# Reshaping a minibinder against 5-formyltetrahydrofolate cyclo-ligase

The target, 5-formyltetrahydrofolate cyclo-ligase from Rhodocyclales (possibly a single domain of it): MSSAALDRRALREALIAERETQAPMLRLQLTHALLPPLGDLLDRLEPSVLGFCWPYRGEPDLREFLSLWRAQGRGRELALPVVHEQAASMAFHAWRPGVPMAPDRFGIPAPQGTAVLHPDVLIVPVNGFDARGYRIGYGGGFFDRTLAALQPKPVTVGVGFEIARLEDVRPEPHDVPLDWILTEDGVVVSPD

The starting design, an 89-residue minibinder: MKRTFTATGENAEQFMVLFNQGEEEISFQFFDEEGEEFFVFAIRKDGEVTILVLENDKLYEVESWEYDEDEEILTLEVDEDEVLNEDDE

This is the structural model for those sequences.
Amino acid sequence: MSSAALDRRALREALIAERETQAPMLRLQLTHALLPPLGDLLDRLEPSVLGFCWPYRGEPDLREFLSLWRAQGRGRELALPVVHEQAASMAFHAWRPGVPMAPDRFGIPAPQGTAVLHPDVLIVPVNGFDARGYRIGYGGGFFDRTLAALQPKPVTVGVGFEIARLEDVRPEPHDVPLDWILTEDGVVVSPD
Amino acid sequence: MKRTFTATGENAEQFMVLFNQGEEEISFQFFDEEGEEFFVFAIRKDGEVTILVLENDKLYEVESWEYDEDEEILTLEVDEDEVLNEDDE
């Protein structure tokens, strides 16, 4: 029983470490290959408030592209999660380039003094994923509790690189798959 | 009125690498000499290339550009009166 939990932790760290060792130019090319299918999906989903994450430990950096997406449409907002010390979940705060930022408790830049927003589409970086839409996150259940607290539930869009692909994540019975997953190969998981 | 953006450094070189490879969507962050942030985009659609600059929430189409390979400087000219994401009221 405890060996399965240790195996998952070890797998997560191995996947993140592999991503972190990608050559910077390769990561740049793979991230840019993600952008056309992401743009097509955003055109389809038409979010009003798009939640995403500041890149962490080699995740795809989408900030510039999403800033363009917001600027090209009316009524579009971007939001970043902020981890408050006392909360079991994250709240999403409005973000645009240039808003005041300060590190959260994990050292990740977070917007300061901006409005709390409710995302209708949420981009989720994945450390690992499978063809059924299940992911390996950072552990602790923080993201899953955040999703449960968001009502109505946002459409979820996983983003990651093909190096994160697994044959089977071996999800827990209560895990919920993401609606979409994109990689540099395009849409690799979609709802039916 | 014409306005010039000067994109320099490793990001300018990397932008040009992807641009010359024919990437469909390119996005890069830059800072000017005063430290003000701007972004440069290239979008290829239906055989056409559009280059855009976003600064201070204003989106501009680039009218002309040039790249100095020796200095690694990308120079972009826009009409600052033609903001794509503002109503003309």

The site was mostly helical. One stretch of the target, from Met25 to Pro36, faced the binder's first helix and second strand. Another, from Glu64 to Ala71, lay against the binder's second through fifth strands, while the target's Arg70, Arg74 and Arg96 paired with acidic residues in the binder's loops.

All structures and binding effects described here were predicted by a model, and none is an experimental finding. Each variant made one swap in the best design so far and was compared with that design.

## The first helix and the tail

Q14L, in the binder's first helix, ranked far lower than the starting design. Gln14 had rested against the target's Leu28, and with leucine there the binder could no longer be placed reliably. A greasy side chain beside Leu28 looks attractive on paper, but the result suggested that this position benefited from a polar amide.

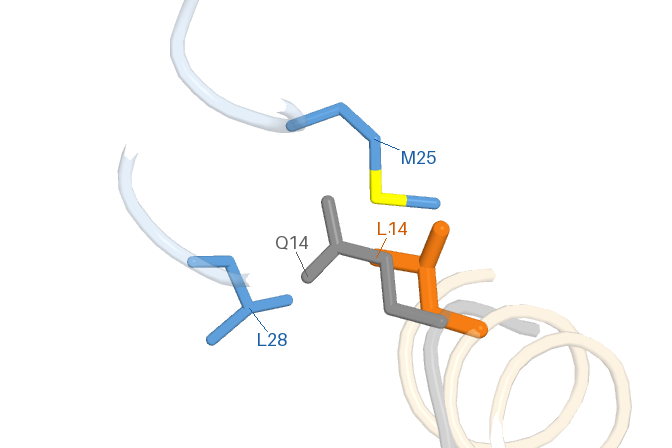
Q14L near the target's Met25 and Leu28, with the old side chain in gray, the new one in orange and target residues in blue. In every panel, a dashed line is a polar contact in that particular model; the discussion ignores those that don't recur across predictions.

With N85D, in the loop that forms the binder's tail, predicted binding was much weaker. Asn85 had only grazed the target's Ala71, yet the variant's position on the target became uncertain. Extra negative charge may have disturbed an already acidic tail, but the contacts did not explain so large a loss.

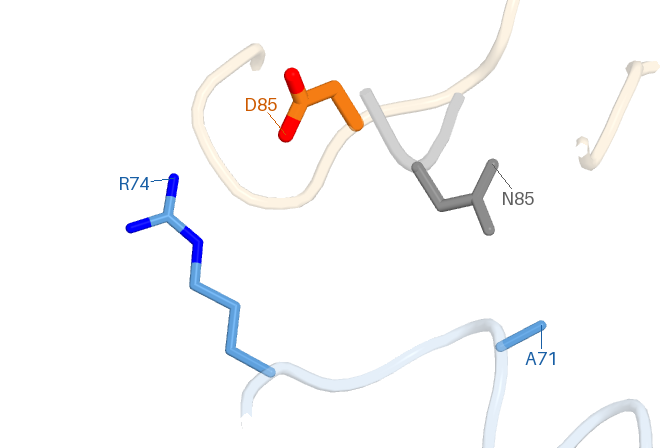
N85D, with the variant overlaid on the earlier design's pose, beside the target's Ala71 and Arg74.

## The sheet and the loop before the second strand

S27F, in the second strand, sharply decreased predicted affinity. Ser27 had made a backbone hydrogen bond to the target's His32 and sat against its Glu64. The variant had no dependable bound arrangement, perhaps because a phenyl ring needed more room than was available where the strand ran so close to the target.

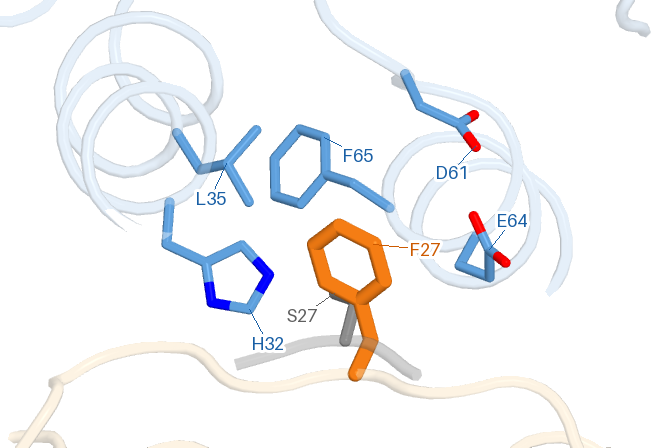
S27F among the target's His32, Leu35, Asp61, Glu64 and Phe65.

The F41A variant, altered in the third strand, was expected to be a far weaker binder. The ring of Phe41 had lain against the target's Glu64 and Leu68, and trimming it to a methyl group left no convincing complex. Alanine was probably too short to cover that surface. The starting design remained the best so far.

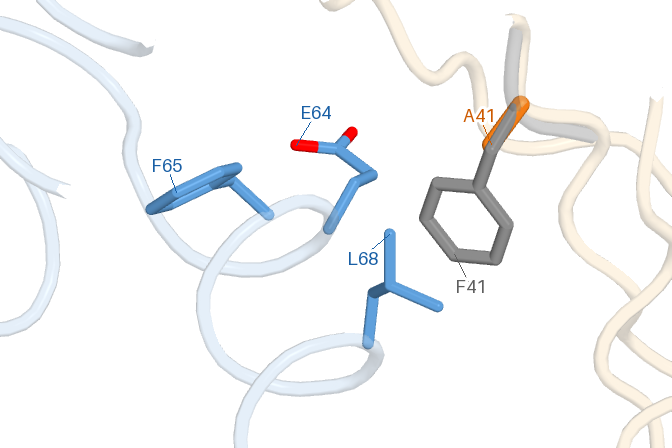
F41A, superimposed on the earlier design's pose, with the target's Glu64, Phe65 and Leu68.

E24P, in the loop before the second strand, ranked higher. Glu24 had hardly reached the target's Pro36, whereas Pro24 settled against it, and the binder's Gln14 also gained contact with the target's Met25. Proline offers a nonpolar ring and restricts the backbone, either of which might have helped in this setting. The swap was carried forward.

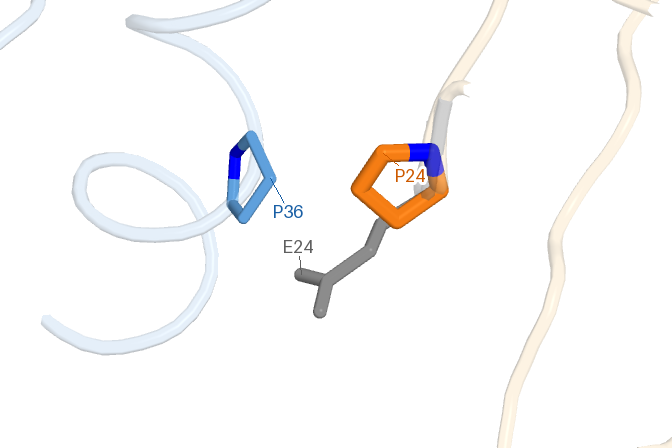
E24P next to the target's Pro36.

Predicted affinity fell steeply with F41H in the third strand. Where Phe41 had covered the target's Glu64 and Leu68, histidine left the binder without a trustworthy placement. Histidine is aromatic too, but smaller and more polar, so a ring alone was apparently not enough beside Leu68.

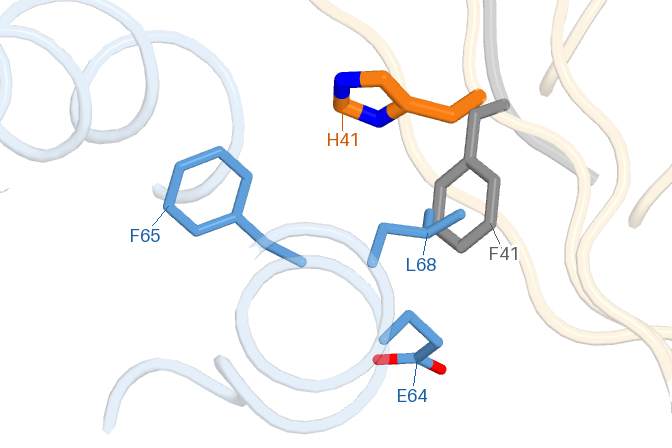
F41H with the target's Glu64, Phe65 and Leu68.

## The tail's tip and the helix contact

E89Q, at the binder's last residue, left predicted binding essentially unchanged. Neither glutamate nor glutamine kept a lasting contact with the target, which plausibly explained why removing the side chain's charge mattered so little. Glu89 stayed.

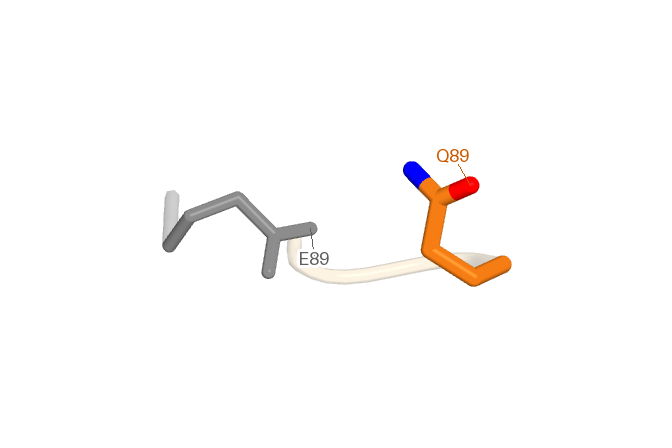
E89Q, with the old binder overlaid on the new pose and no target residue near enough to draw.

Q14N, in the first helix, increased predicted affinity and joined E24P in the best design so far. Asn14 touched the target's Met25 and Leu28 just as Gln14 had, while the binder's Ser27 picked up contact with the target's Phe65. Asparagine keeps the amide that leucine lacked, on a side chain one carbon shorter than glutamine's. That may have let the helix sit more comfortably, though the local contacts revealed no clear cause.

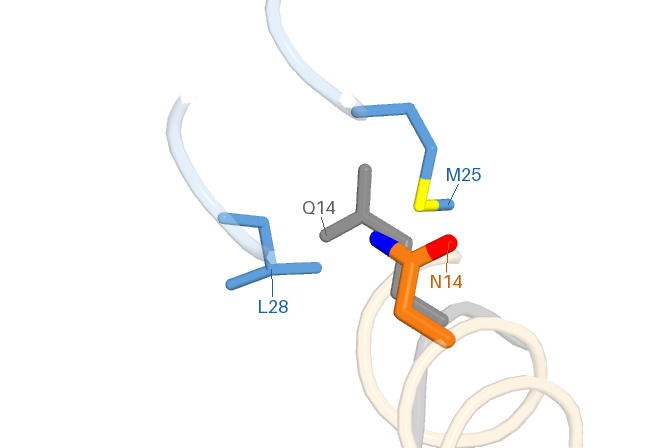
Q14N beside the target's Met25 and Leu28.

## In and around the second and third strands

F28D, in the second strand, ranked much lower. Phe28 had leaned on the target's Leu28 and His32, whereas Asp28 put a negative charge near the target's Glu64. Elsewhere, the binder's Asn14, Leu18 and Ser27 lost touch with the target's Leu28, His32 and Glu64, respectively. New contacts from the binder's Leu18 and Phe39 to the target's Gln29 and Ser67 did not compensate. Repulsion between the acids was a likely cause.

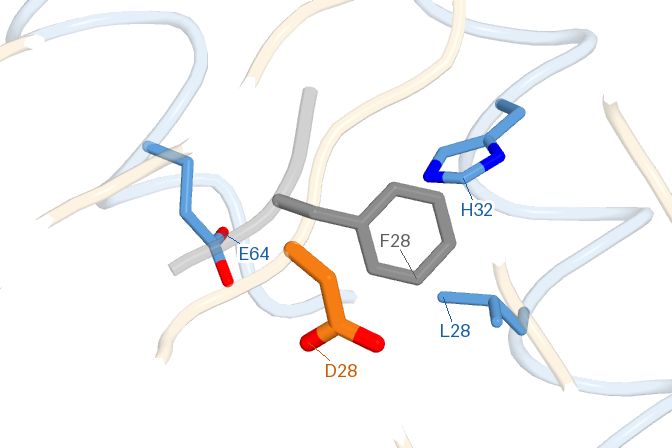
F28D with the target's Leu28, His32 and Glu64.

F41T, in the third strand, made predicted binding far weaker. The packing of Phe41 against the target's Glu64 and Leu68 gave way to a poorly defined complex. Threonine is short and partly polar, so, like alanine and histidine, it probably offered too little nonpolar surface at the required distance.

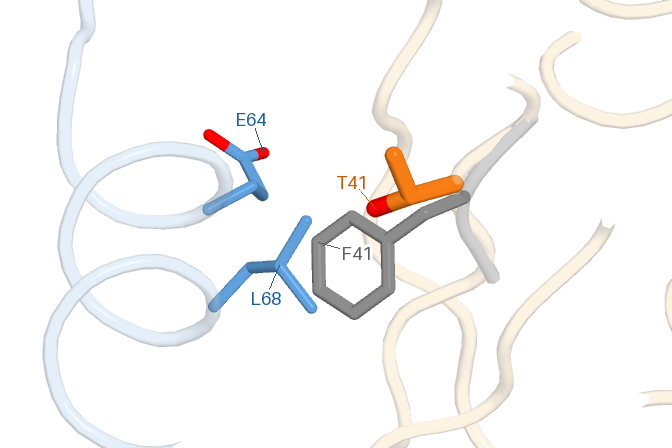
F41T near the target's Glu64 and Leu68.

The E25I variant, changed early in the second strand, was expected to be a stronger binder. Glu25 had lain against the target's Leu35 and Pro36. Ile25 kept those partners and also reached the target's Phe65, although the binder's Ser27 drew away from Glu64 and Phe65. This nonpolar patch presumably suited a branched hydrocarbon better than a carboxylate, which is costly to pull out of water. The best design so far became Q14N+E24P+E25I.

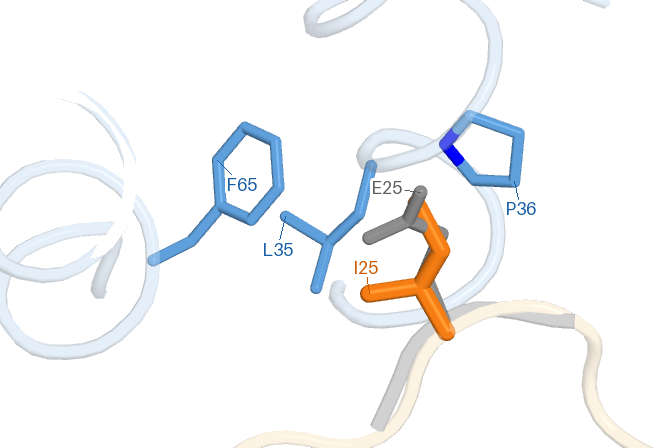
E25I among the target's Leu35, Pro36 and Phe65.

P24E restored the original loop residue and ranked about the same. Glutamate now rested on the target's Pro36 as proline had, although it had scarcely reached it in the starting design. Perhaps the neighboring Ile25 held this segment in place and made proline less important, a reminder that a swap's value can depend on its surroundings. Pro24 was retained.

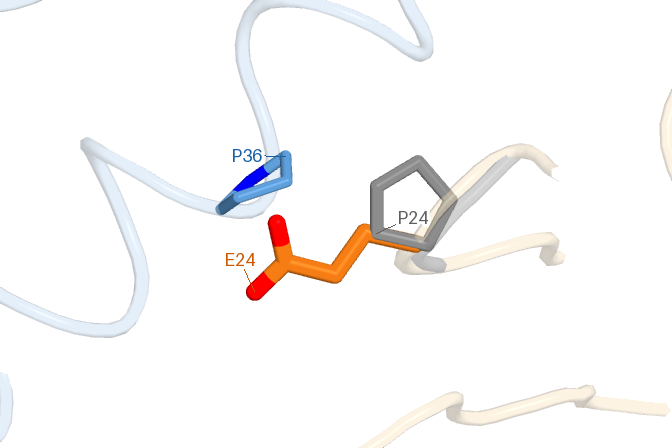
P24E beside the target's Pro36.

## The flanks of the interface

Predicted affinity decreased greatly with L54A, in the fourth strand. Leu54 had spanned the gap to the target's Ser67 and Ala71, but Ala54 made no persistent contact. The target's side chains are small here, so the binder probably had to supply the reach itself.

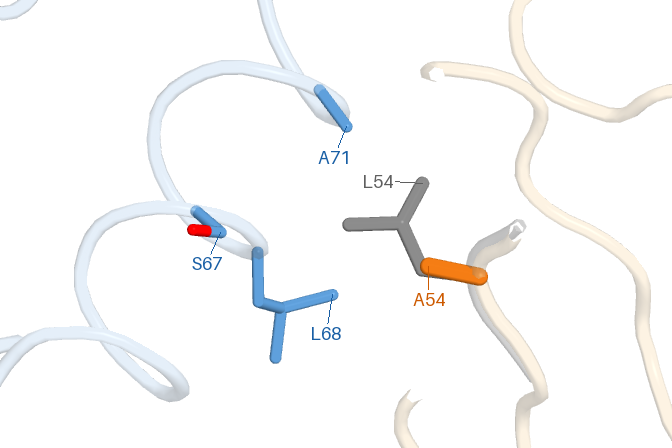
L54A with the target's Ser67, Leu68 and Ala71.

L18I, in the first helix, made no appreciable difference to the ranking. By this stage Leu18 touched the target's His32, and Ile18 touched Leu28 as well. These equally sized hydrophobic side chains seemed interchangeable, and an added contact did not guarantee a gain. Leucine was kept.

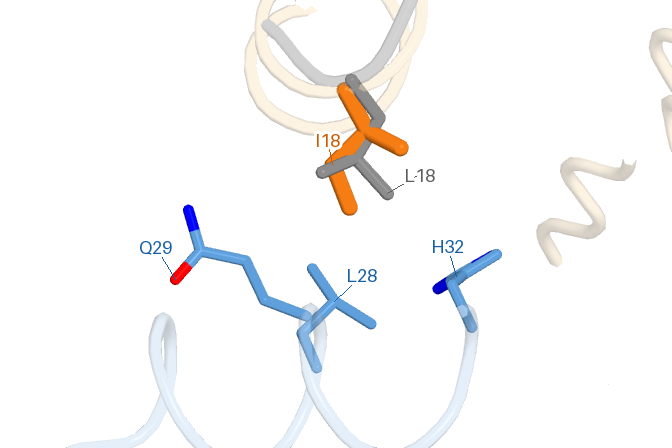
L18I near the target's Leu28, Gln29 and His32.

With D57E, in the loop after the fourth strand, predicted affinity held steady. Asp57 had formed salt bridges with the target's Arg70 and Arg96. The longer glutamate kept the bridge to Arg70 and simply lay against Arg96. Preserving a negative charge beside these arginines may have been sufficient, and the design continued with Asp57.

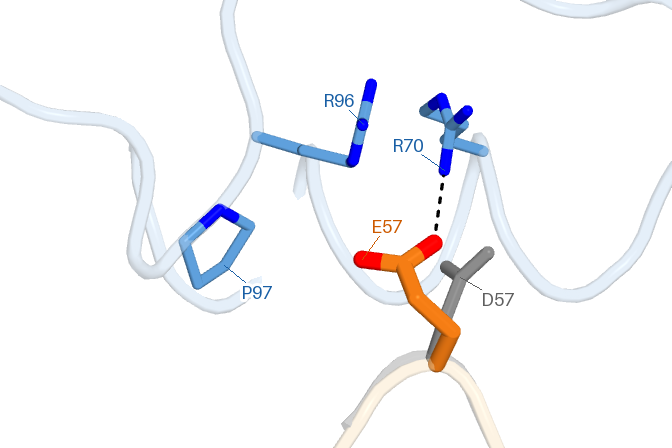
D57E with the target's Arg70, Arg96 and Pro97.

## The sheet facing the target's His32 and Glu64

F28G, in the second strand, ranked roughly level with the best design so far and was not adopted. The ring's contacts with the target's Leu28 and His32 disappeared, but Gly28 made a backbone hydrogen bond to the target's Glu64. The binder's Ser27 also gained hydrogen bonds to His32 and Glu64 and resumed packing against the latter. These interactions may have offset the missing ring. That suggested F28D had suffered more from adding aspartate than from losing phenylalanine, although it had been tested before Ile25 was present.

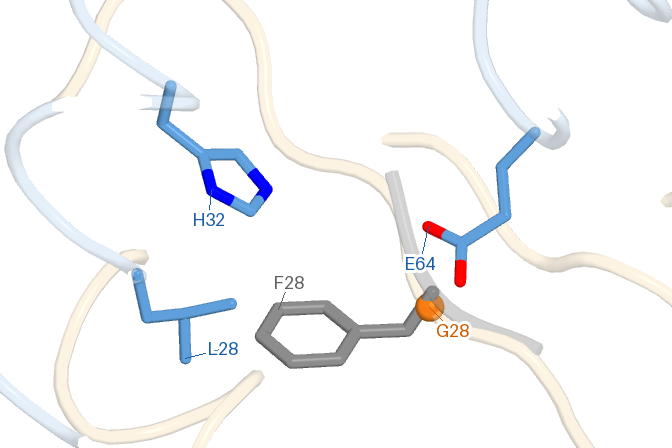
F28G beside the target's Leu28, His32 and Glu64.

Predicted binding was similar after I26V, also in the second strand. Valine sat against the target's His32 as isoleucine had, so the extra carbon appeared to contribute little. Ile26 remained in the design.

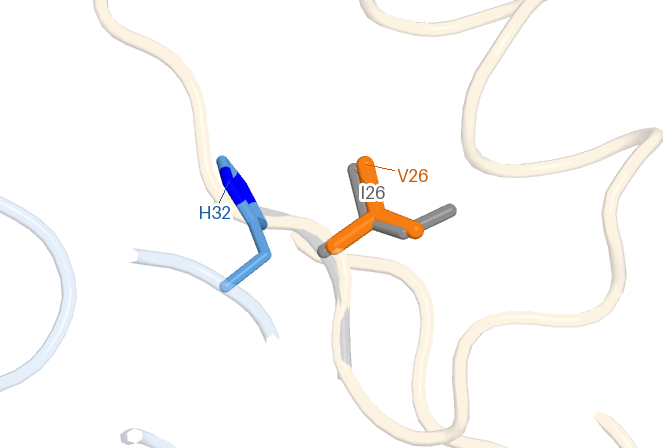
I26V next to the target's His32.

The F41M variant, in the third strand, was expected to bind about as strongly as the best design so far. Phe41 had contacted the target's Glu64 and Leu68, while Met41 met Phe65 and Leu68. The binder's Phe39 took over from its Leu59 against Leu68, and its Ser27 and Leu52 gained contact with the target's Glu64 and Gln72, respectively. Long, nonpolar methionine plausibly supplied what alanine, histidine and threonine could not, though those were tested in earlier designs. Phe41 was kept.

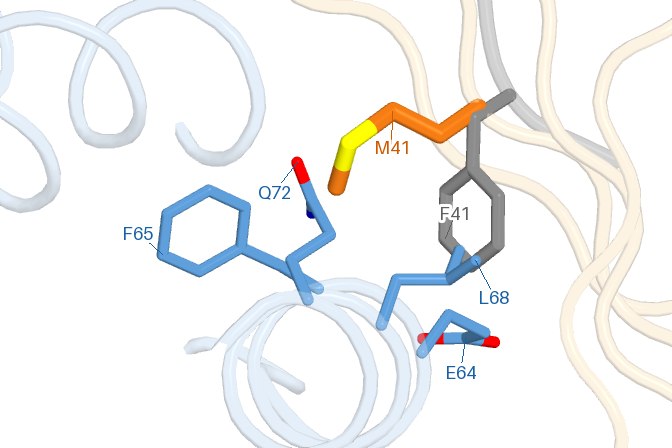
F41M among the target's Glu64, Phe65, Leu68 and Gln72.

## The whole interface

The best design overall was Q14N+E24P+E25I, which ranked far higher than the start and had a confidently predicted interface.

Its sequence: MKRTFTATGENAENFMVLFNQGEPIISFQFFDEEGEEFFVFAIRKDGEVTILVLENDKLYEVESWEYDEDEEILTLEVDEDEVLNEDDE

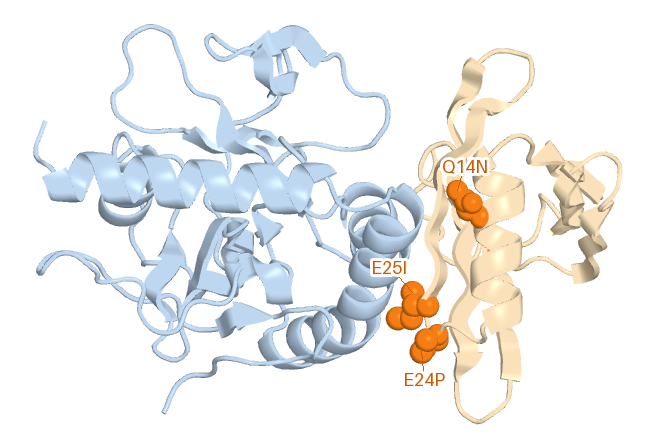
The final complex, with the target in pale blue, the binder in pale orange and the side chains changed by Q14N+E24P+E25I as orange spheres.

The predictions favored a sheet that reached the target's helices with substantial nonpolar side chains. That meant isoleucine at binder position 25 for the target's Leu35, Pro36 and Phe65, phenylalanine or methionine at 41 for its Leu68, and leucine at 54 for its Ser67 and Ala71. Proline at binder position 24 helped initially but appeared optional once Ile25 was present.

Elsewhere they favored polar residues: an amide at binder position 14, preferably asparagine, and a small serine at 27, where the backbone bonded to the target's His32. Either acid served at binder position 57, facing the target's Arg70 and Arg96. The binder also tolerated isoleucine at 18, valine at 26 and even glycine at 28.

By the same predictions, the choices to avoid in the binder were leucine at 14, a bulky ring at 27, short or polar side chains at 41, and alanine at 54. Aspartate was disfavored both at position 28, close to the target's Glu64, and, for less obvious reasons, at position 85 in the tail.